The target was the molybdopterin synthase catalytic subunit.

Target sequence: MAVSIQTEPFDPGAETNAFLLANAGAGAAVTFTGLVRSQPEDPIGALILECYPELAINQVTAMIEQAVVRFGLIRAKVIHRYGTLRPGEPIVQVMALAPHREAAFQGAEFLMDYLKTDAPFWKQEETPDGTRWVDAKSQDDAAKARWE

Starting minibinder sequence: DLMLKAYLLGKTLRRSNDYDVYRKSIIDFYNRLKEEAKEYADEDDWKELEDLIDEMLNADSSDKDRFKDIVREIFRIFVKIVVKYEEAIKELQ

In silico complex, binder last:
């Protein structure tokens, strides 16, 4: 499956190795792993992600297909968690396989920019002061807009 | 396509800062569900949805966290109904 939207943890190293096994015609792969970030100045105990896999799977699959056609990718895969995640845990992994490095980088970046702006993940953070909603960021909107 | 419309609604609800936009978007989608998917949800789901929409319409917009919680619960039920509808339509084909 090119898309997995799951509550279970995943191993980015193992997923990368599995992704690379079928590589005919490939000259490059790019993988990106997003992690739960907690800073000493603004610590969080958990990141809470709400997602509706049936909505998300269809749209992320369509975006992967668009990225494959647009950038000439051989294959791409997205793994995204939802539920309660703790600092340091992988949230998302995007992988793009291509004949050359430029396409692999562009494909992975395109998919990540889509996921940060369009995917229906509602975000809350648990902090020492309580739970707070995480608003969409204007810099993420600008990053996605460059593909339009 | 109710699935795509639910996806786009989720994007709107997550990103908007305008409570009138939230209310309008939710009411518009609710009316569409009533017309297209009324028979595909439990009576309890419709009652819960209508109660939450009434709560949303009477909510104090200054309590932003409570308002977002209400909107989140409305959206959860919307998705439940859309999924049941799409499953039923698929089996008719």
């Amino acid at each position: 499956m090119a898309v997995s939207i799951q509550t279970e943890p995943f191993d980015p190293g193992a997923e990368t190795n599995a992704f690379l096994l079928a590589n005919a015609g490939a000259g490059a792969a790019v993988t990106f792993t997003g992690l739960v970030r907690s800073q000493p100045e603004d610590p969080i105990g958990a990141l809470i992600l709400e997602c509706y896999p049936e909505l998300a799977i269809n749209q992320v699959t369509a975006m992967i297909e668009q990225a494959v056609v647009r950038f000439g990718l051989i294959r791409a895969k997205v793994i995204h968690r939802y539920g309660t995640l703790r600092p340091g845990e992988p949230i998302v992994q995007v992988m793009a396989l291509a004949p050359h490095r430029e396409a692999a980088f562009q494909g992975a970046e395109f998919l990540m920019d889509y996921l940060k702006t369009d995917a229906p993940f509602w975000k809350q953070e648990e902090t020492p002061d309580g739970t707070r909603w995480v608003d969409a960021k204007s810099q993420d909107d600008a990053a996605k807009a460059r593909w339009e | 396509d109710l699935m795509l419309k639910a996806y786009l609604l989720g994007k709107t609800l997550r990103r908007s800062n305008d409570y009138d936009v939230y209310r309008k978007s939710i009411i518009d989608f609710y009316n569409r569900l009533k017309e297209e998917a009324k028979e595909y949800a439990d009576e309890d789901d419709w009652k819960e949805l209508e109660d939450l929409i009434d709560e949303m319409l009477n909510a104090d917009s200054s309590d932003k966290d409570r308002f977002k919680d209400i909107v989140r619960e409305i959206f959860r039920i919307f998705v439940k109904i859309v999924v049941k509808y799409e499953e039923a339509i698929k089996e008719l084909q």

All structures and outcomes described here came from computed predictions, and no affinity was measured.

## Variant 1: position 79

With isoleucine in place of the binder's Val79, the variant scored below the starting design, which served as the first template. Val79, on helix 4, had packed against the target's Tyr52 and Leu55. Isoleucine adds just one carbon, so space there may have been tight, but the variant could not be placed on the target reliably enough to tell. Valine stayed.

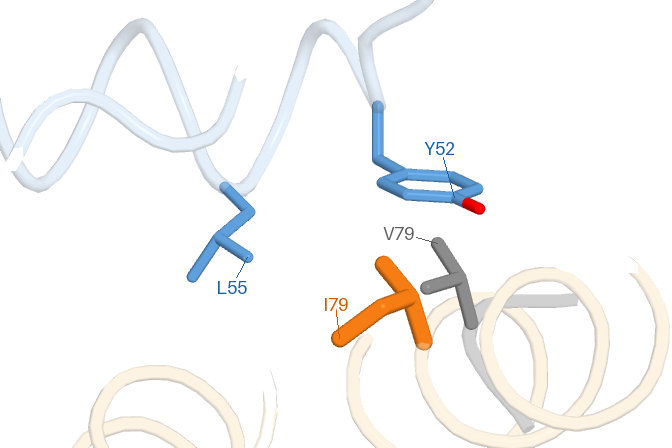
Isoleucine (orange) in place of the binder's Val79 (gray), with the target's Tyr52 and Leu55 in blue. In every panel, a dashed line is a polar contact in that particular model; the text goes by what most predictions agree on, which may be fewer bonds.

## Variant 2: position 77

Glutamine in place of the binder's Ile77 left predicted affinity essentially unchanged. Neither side chain at this helix 4 position made lasting contact with the target. The binder's neighboring Arg76 gained a salt bridge to the target's Glu50, but with no overall benefit, and the template was kept.

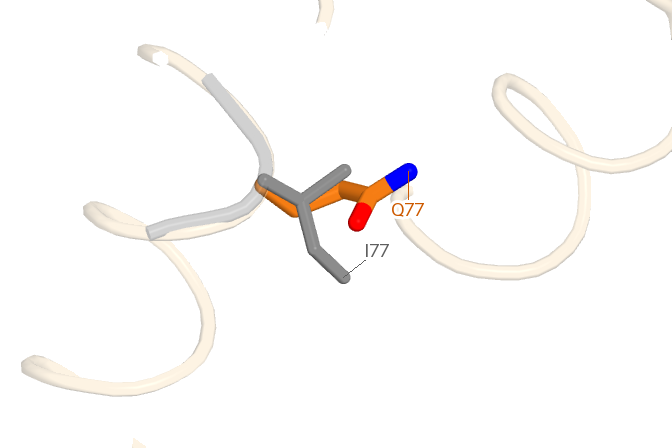
Glutamine in place of the binder's Ile77, with no target residue near enough to show.

## Variant 3: position 14

When threonine took the place of the binder's Arg14, on helix 1, predicted affinity rose sharply. Arginine had hydrogen-bonded to the backbone of the target's Thr117, whereas threonine packed against the target's Pro120, Phe121 and Trp122. Earlier in the helix, the binder's Leu4 gained contact with the target's Gln59, and the binder's Tyr7 with the target's Leu55 and Ala56. A compact, uncharged side chain probably suited the ring-rich patch and let the helix settle closer. This variant became the template.

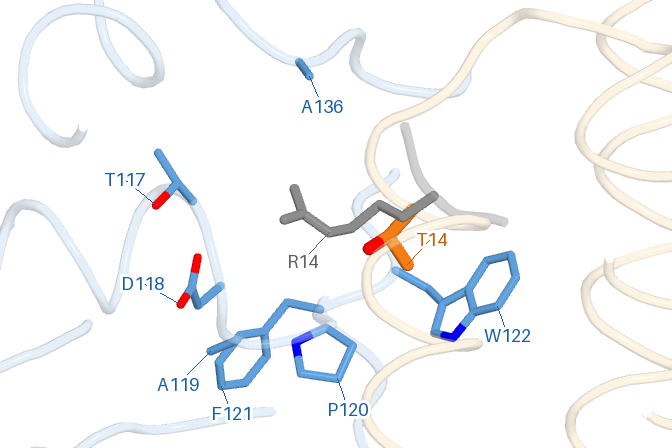
Threonine in place of the binder's Arg14, with target residues including Thr117, Pro120, Phe121 and Trp122.

## Variant 4: positions 3 and 6

Leucine in place of the binder's Met3, together with methionine in place of Ala6, scored far below the template. Both original residues, on helix 1, had rested against the target's Leu55, and the variant yielded no dependable model of the complex. Branching at position 3 or extra length at position 6 might have crowded that leucine, but the two effects could not be separated. Neither mutation was kept.

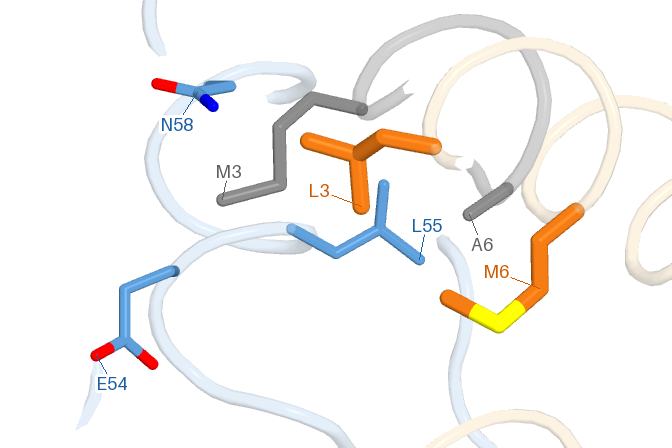
Leucine and methionine in place of the binder's Met3 and Ala6, with the target's Glu54, Leu55 and Asn58.

## Variant 5: position 71

Predicted affinity fell with isoleucine in place of the binder's Val71. Both side chains packed from helix 4 against the target's Trp122, so the contacts did not explain the drop. Valine may already have filled the space beside the indole ring, and it remained in the template.

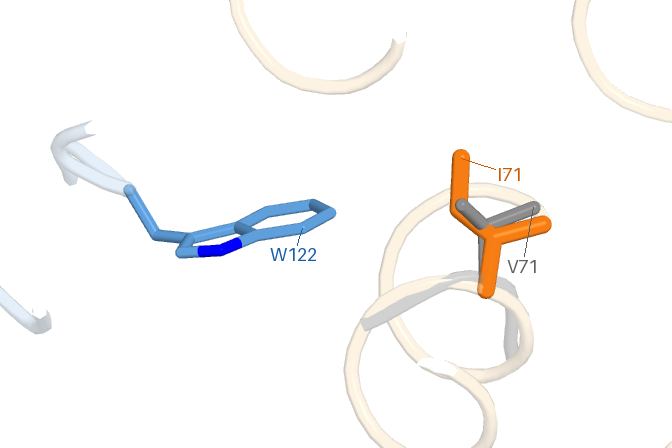
Isoleucine in place of the binder's Val71, beside the target's Trp122.

## Variant 6: positions 10 and 15

The next variant put tyrosine in place of the binder's Gly10 and glycine in place of Arg15, and predicted affinity fell steeply. On helix 1, Gly10 had only grazed the target's Pro120. Arg15 had formed a salt bridge with the target's Asp141, hydrogen-bonded to its Lys116 backbone and packed against its Thr117 and Ala136.

The variant's position on the target was uncertain. Tyrosine may not have fitted where there had been no side chain, while glycine could not replace arginine's interactions and tends to weaken helices. Either could have been responsible, and both were dropped.

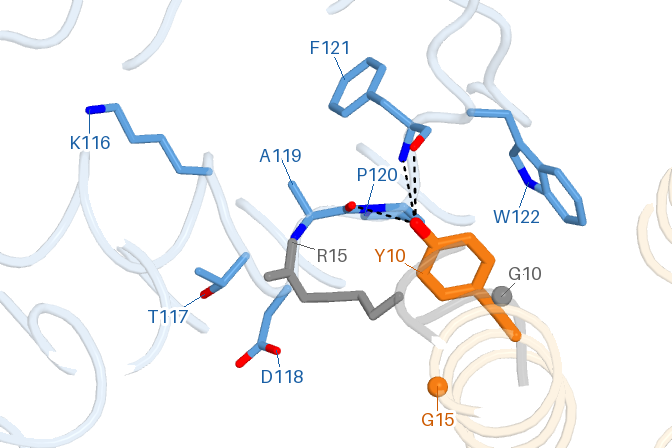
Tyrosine and glycine in place of the binder's Gly10 and Arg15, with the target's stretch from Lys116 to Trp122.

## Variant 7: position 91

Alanine in place of the binder's Glu91 scored below the template. Neither residue, near the end of helix 4, touched the target consistently, so the interface offered no explanation. Glutamate was retained.

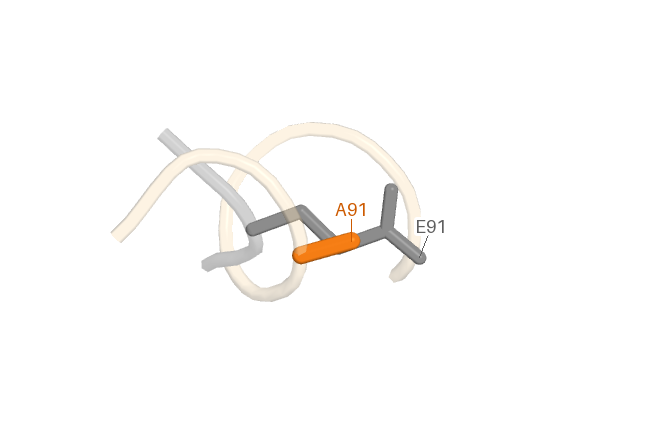
Alanine in place of the binder's Glu91, with no target residue close enough to draw.

## Variant 8: positions 3 and 7

With lysine in place of the binder's Met3 and tryptophan in place of Tyr7, predicted affinity rose. Lysine kept methionine's contact with the target's Leu55, presumably through the hydrocarbon part of its side chain. Like tyrosine, tryptophan packed against the target's Leu55, Ala56, Gln59 and Pro120. It also reached the target's Ala119 and hydrogen-bonded to its Tyr114, where tyrosine had bonded to the Asp118 backbone.

Elsewhere, the binder's Leu4 lost touch with the target's Gln59, as did the binder's Thr14 with the target's Phe121. The broader indole may have covered its site better, but the gain could be credited only to the pair. Both mutations entered the template.

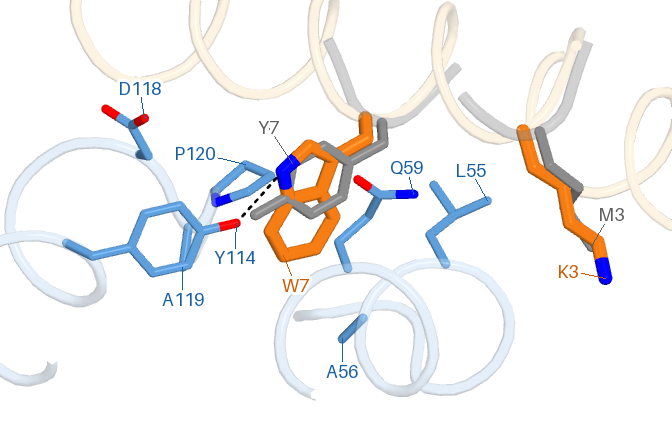
Tryptophan and lysine in place of the binder's Tyr7 and Met3, with target residues including Leu55, Gln59, Tyr114, Ala119 and Pro120.

## Variant 9: position 65

A variant carrying leucine in place of the binder's Asp65 scored below the new template. Leucine packed from helix 4 against the target's Trp133, as aspartate had, but the binder's Asp69 lost its hydrogen bond to that tryptophan. The greasier side chain apparently disturbed a polar arrangement without making up for it. Aspartate stayed.

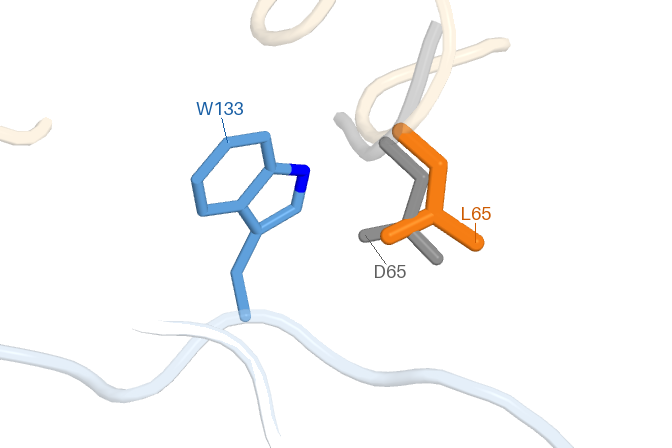
Leucine in place of the binder's Asp65, next to the target's Trp133.

## Variant 10: position 13

Phenylalanine in place of the binder's Leu13 brought a large fall in predicted affinity. From helix 1, leucine had packed against the target's Trp122. Phenylalanine touched both Trp122 and Trp133, and the backbone of the binder's Gly10 gained a hydrogen bond to Trp122.

However, the binder's Val71 lost contact with that same tryptophan, and its Arg15 lost both packing against the target's Thr117 and a hydrogen bond to the target's Lys116 backbone. The ring seemed to win new contacts by displacing its neighbors, and the template kept leucine.

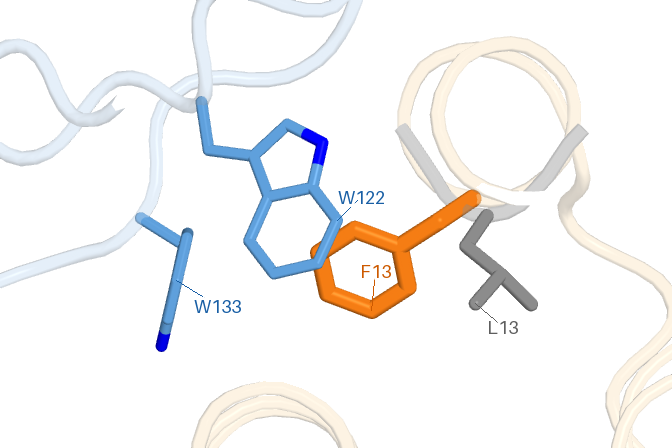
Phenylalanine in place of the binder's Leu13, with the target's Trp122 and Trp133.

## Variant 11: positions 14 and 69

Tyrosine in place of the binder's Thr14, combined with glutamate in place of Asp69, scored far below the template. Threonine had packed against the target's Pro120 and Trp122; tyrosine kept Pro120 but exchanged Trp122 for Phe121 and Ala136. On helix 4, the longer glutamate lost aspartate's hydrogen bond to the target's Trp133 and found no stable substitute.

The binder's Arg15, Asp65 and Val71 also lost their respective contacts with the target's Lys116 backbone, Trp133 and Trp122. Excess bulk at position 14 would fit the earlier advantage of threonine over arginine, although glutamate may have contributed too. Neither mutation was carried forward.

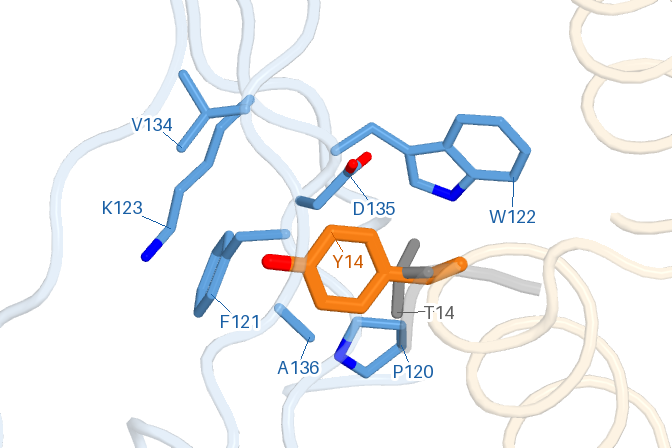
Tyrosine in place of the binder's Thr14 and glutamate in place of Asp69, with target residues including Pro120, Phe121, Trp122 and Ala136.

## Variant 12: position 32

Threonine in place of the binder's Arg32 scored about level with the template. This position lay on helix 2, and neither residue had a persistent partner on the target, consistent with the lack of effect. The template did not change.

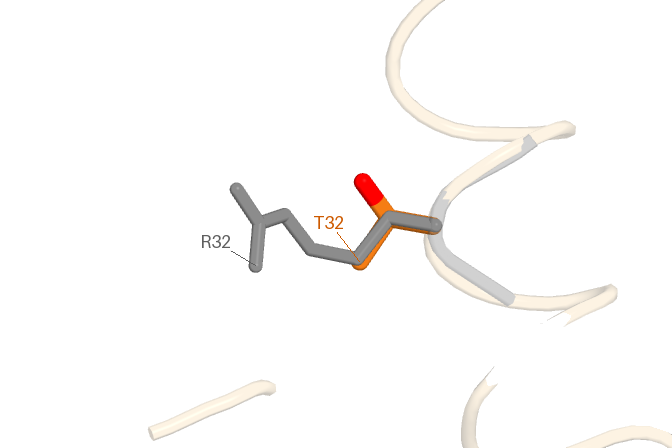
Threonine in place of the binder's Arg32, with no target residue within drawing range.

## Variant 13: position 72

Predicted affinity fell a long way with valine in place of the binder's Arg72. From helix 4, arginine had packed against the target's Glu50, Trp122 and Trp133, forming a salt bridge with Glu50 and a hydrogen bond with the target's Gln124. Valine still touched both tryptophans but, being short and nonpolar, could make neither polar interaction.

The binder's Thr14 and Val71 also came away from the target's Trp122, and Thr14 from its Pro120. Arginine thus appeared to help anchor both helices, and it was retained.

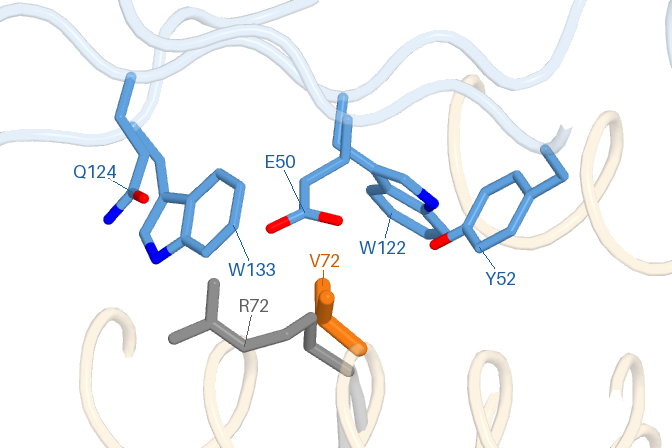
Valine in place of the binder's Arg72, with the target's Glu50, Tyr52, Trp122, Gln124 and Trp133.

## Variant 14: position 7

With leucine in place of the binder's Trp7, the variant scored far below the template. Leucine still packed against the target's Leu55, Ala56, Gln59 and Pro120, but lost the Ala119 contact and the hydrogen bond to Tyr114. The salt bridge from the binder's Arg76 to the target's Glu50 also disappeared. Tyrosine and tryptophan had each offered a broad ring and a hydrogen-bonding group, which suggested that hydrophobicity alone was insufficient here. Tryptophan stayed.

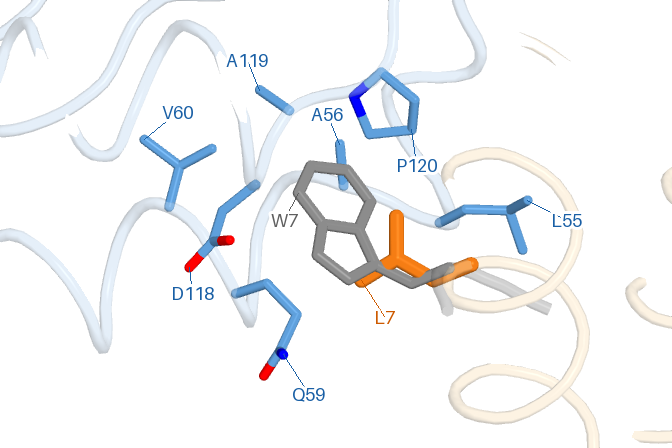
Leucine in place of the binder's Trp7, with target residues including Leu55, Ala56, Gln59, Ala119 and Pro120.

## Variant 15: position 75

Isoleucine in place of the binder's Phe75 made predicted affinity fall sharply. Phenylalanine, on helix 4, had packed against the target's Tyr52 and Trp122. A shorter, branched side chain may have been unable to span those two rings, though the modelled complex was too uncertain to confirm this. The mutation was discarded.

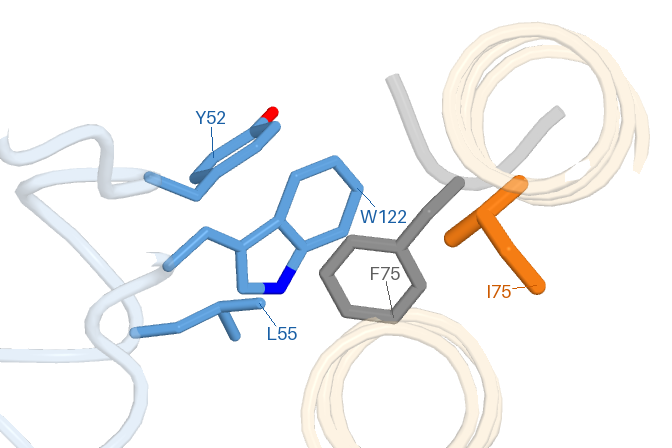
Isoleucine in place of the binder's Phe75, with the target's Tyr52, Leu55 and Trp122.

## What the predictions favored

The best design was variant 8, with lysine in place of Met3, tryptophan in place of Tyr7 and threonine in place of Arg14. It scored far above the starting design, and its interface was predicted with confidence.

Final sequence: DLKLKAWLLGKTLTRSNDYDVYRKSIIDFYNRLKEEAKEYADEDDWKELEDLIDEMLNADSSDKDRFKDIVREIFRIFVKIVVKYEEAIKELQ

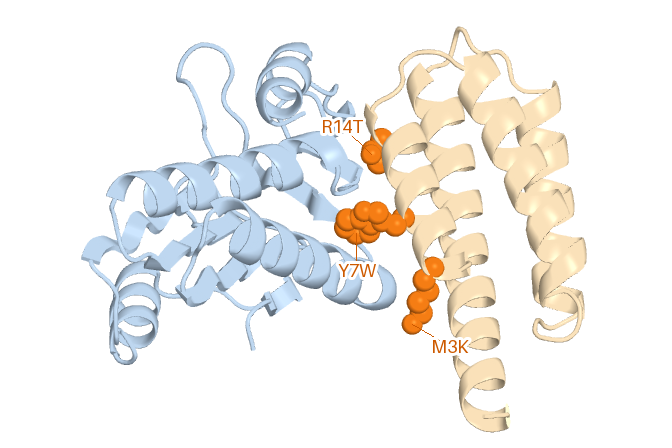
The final complex, with the target pale blue, the binder pale orange and the side chains that differ from the start as orange spheres.

The binder's helices 1 and 4 carried the interface. On helix 1, the predictions favored a hydrogen-bonding aromatic at position 7, between the target's Leu55 and Pro120, and compact threonine at 14, against the target's Pro120 and Trp122. On helix 4, they favored phenylalanine at 75, bridging the target's Tyr52 and Trp122, and arginine at 72, combining packing with polar bonds to the target's Glu50 and Gln124.

Around this core, the binder's Lys11, Arg15 and Arg76 paired with the target's Asp118, Asp141 and Glu50, respectively, and its Asp65 and Asp69 met the target's Trp133. Of these, only Asp65 was mutated alone, and it was preferred to leucine.

The predictions argued against enlarging the binder's Leu13, Val71 or Val79 and, less certainly because those mutations came in pairs, Ala6, Gly10 or Thr14. They also disfavored trading the rings at 7 and 75, or the arginine at 72, for smaller aliphatic residues. Overall, they favored close-fitting side chains on the target's hydrophobic patches, with the surrounding salt bridges and hydrogen bonds left intact.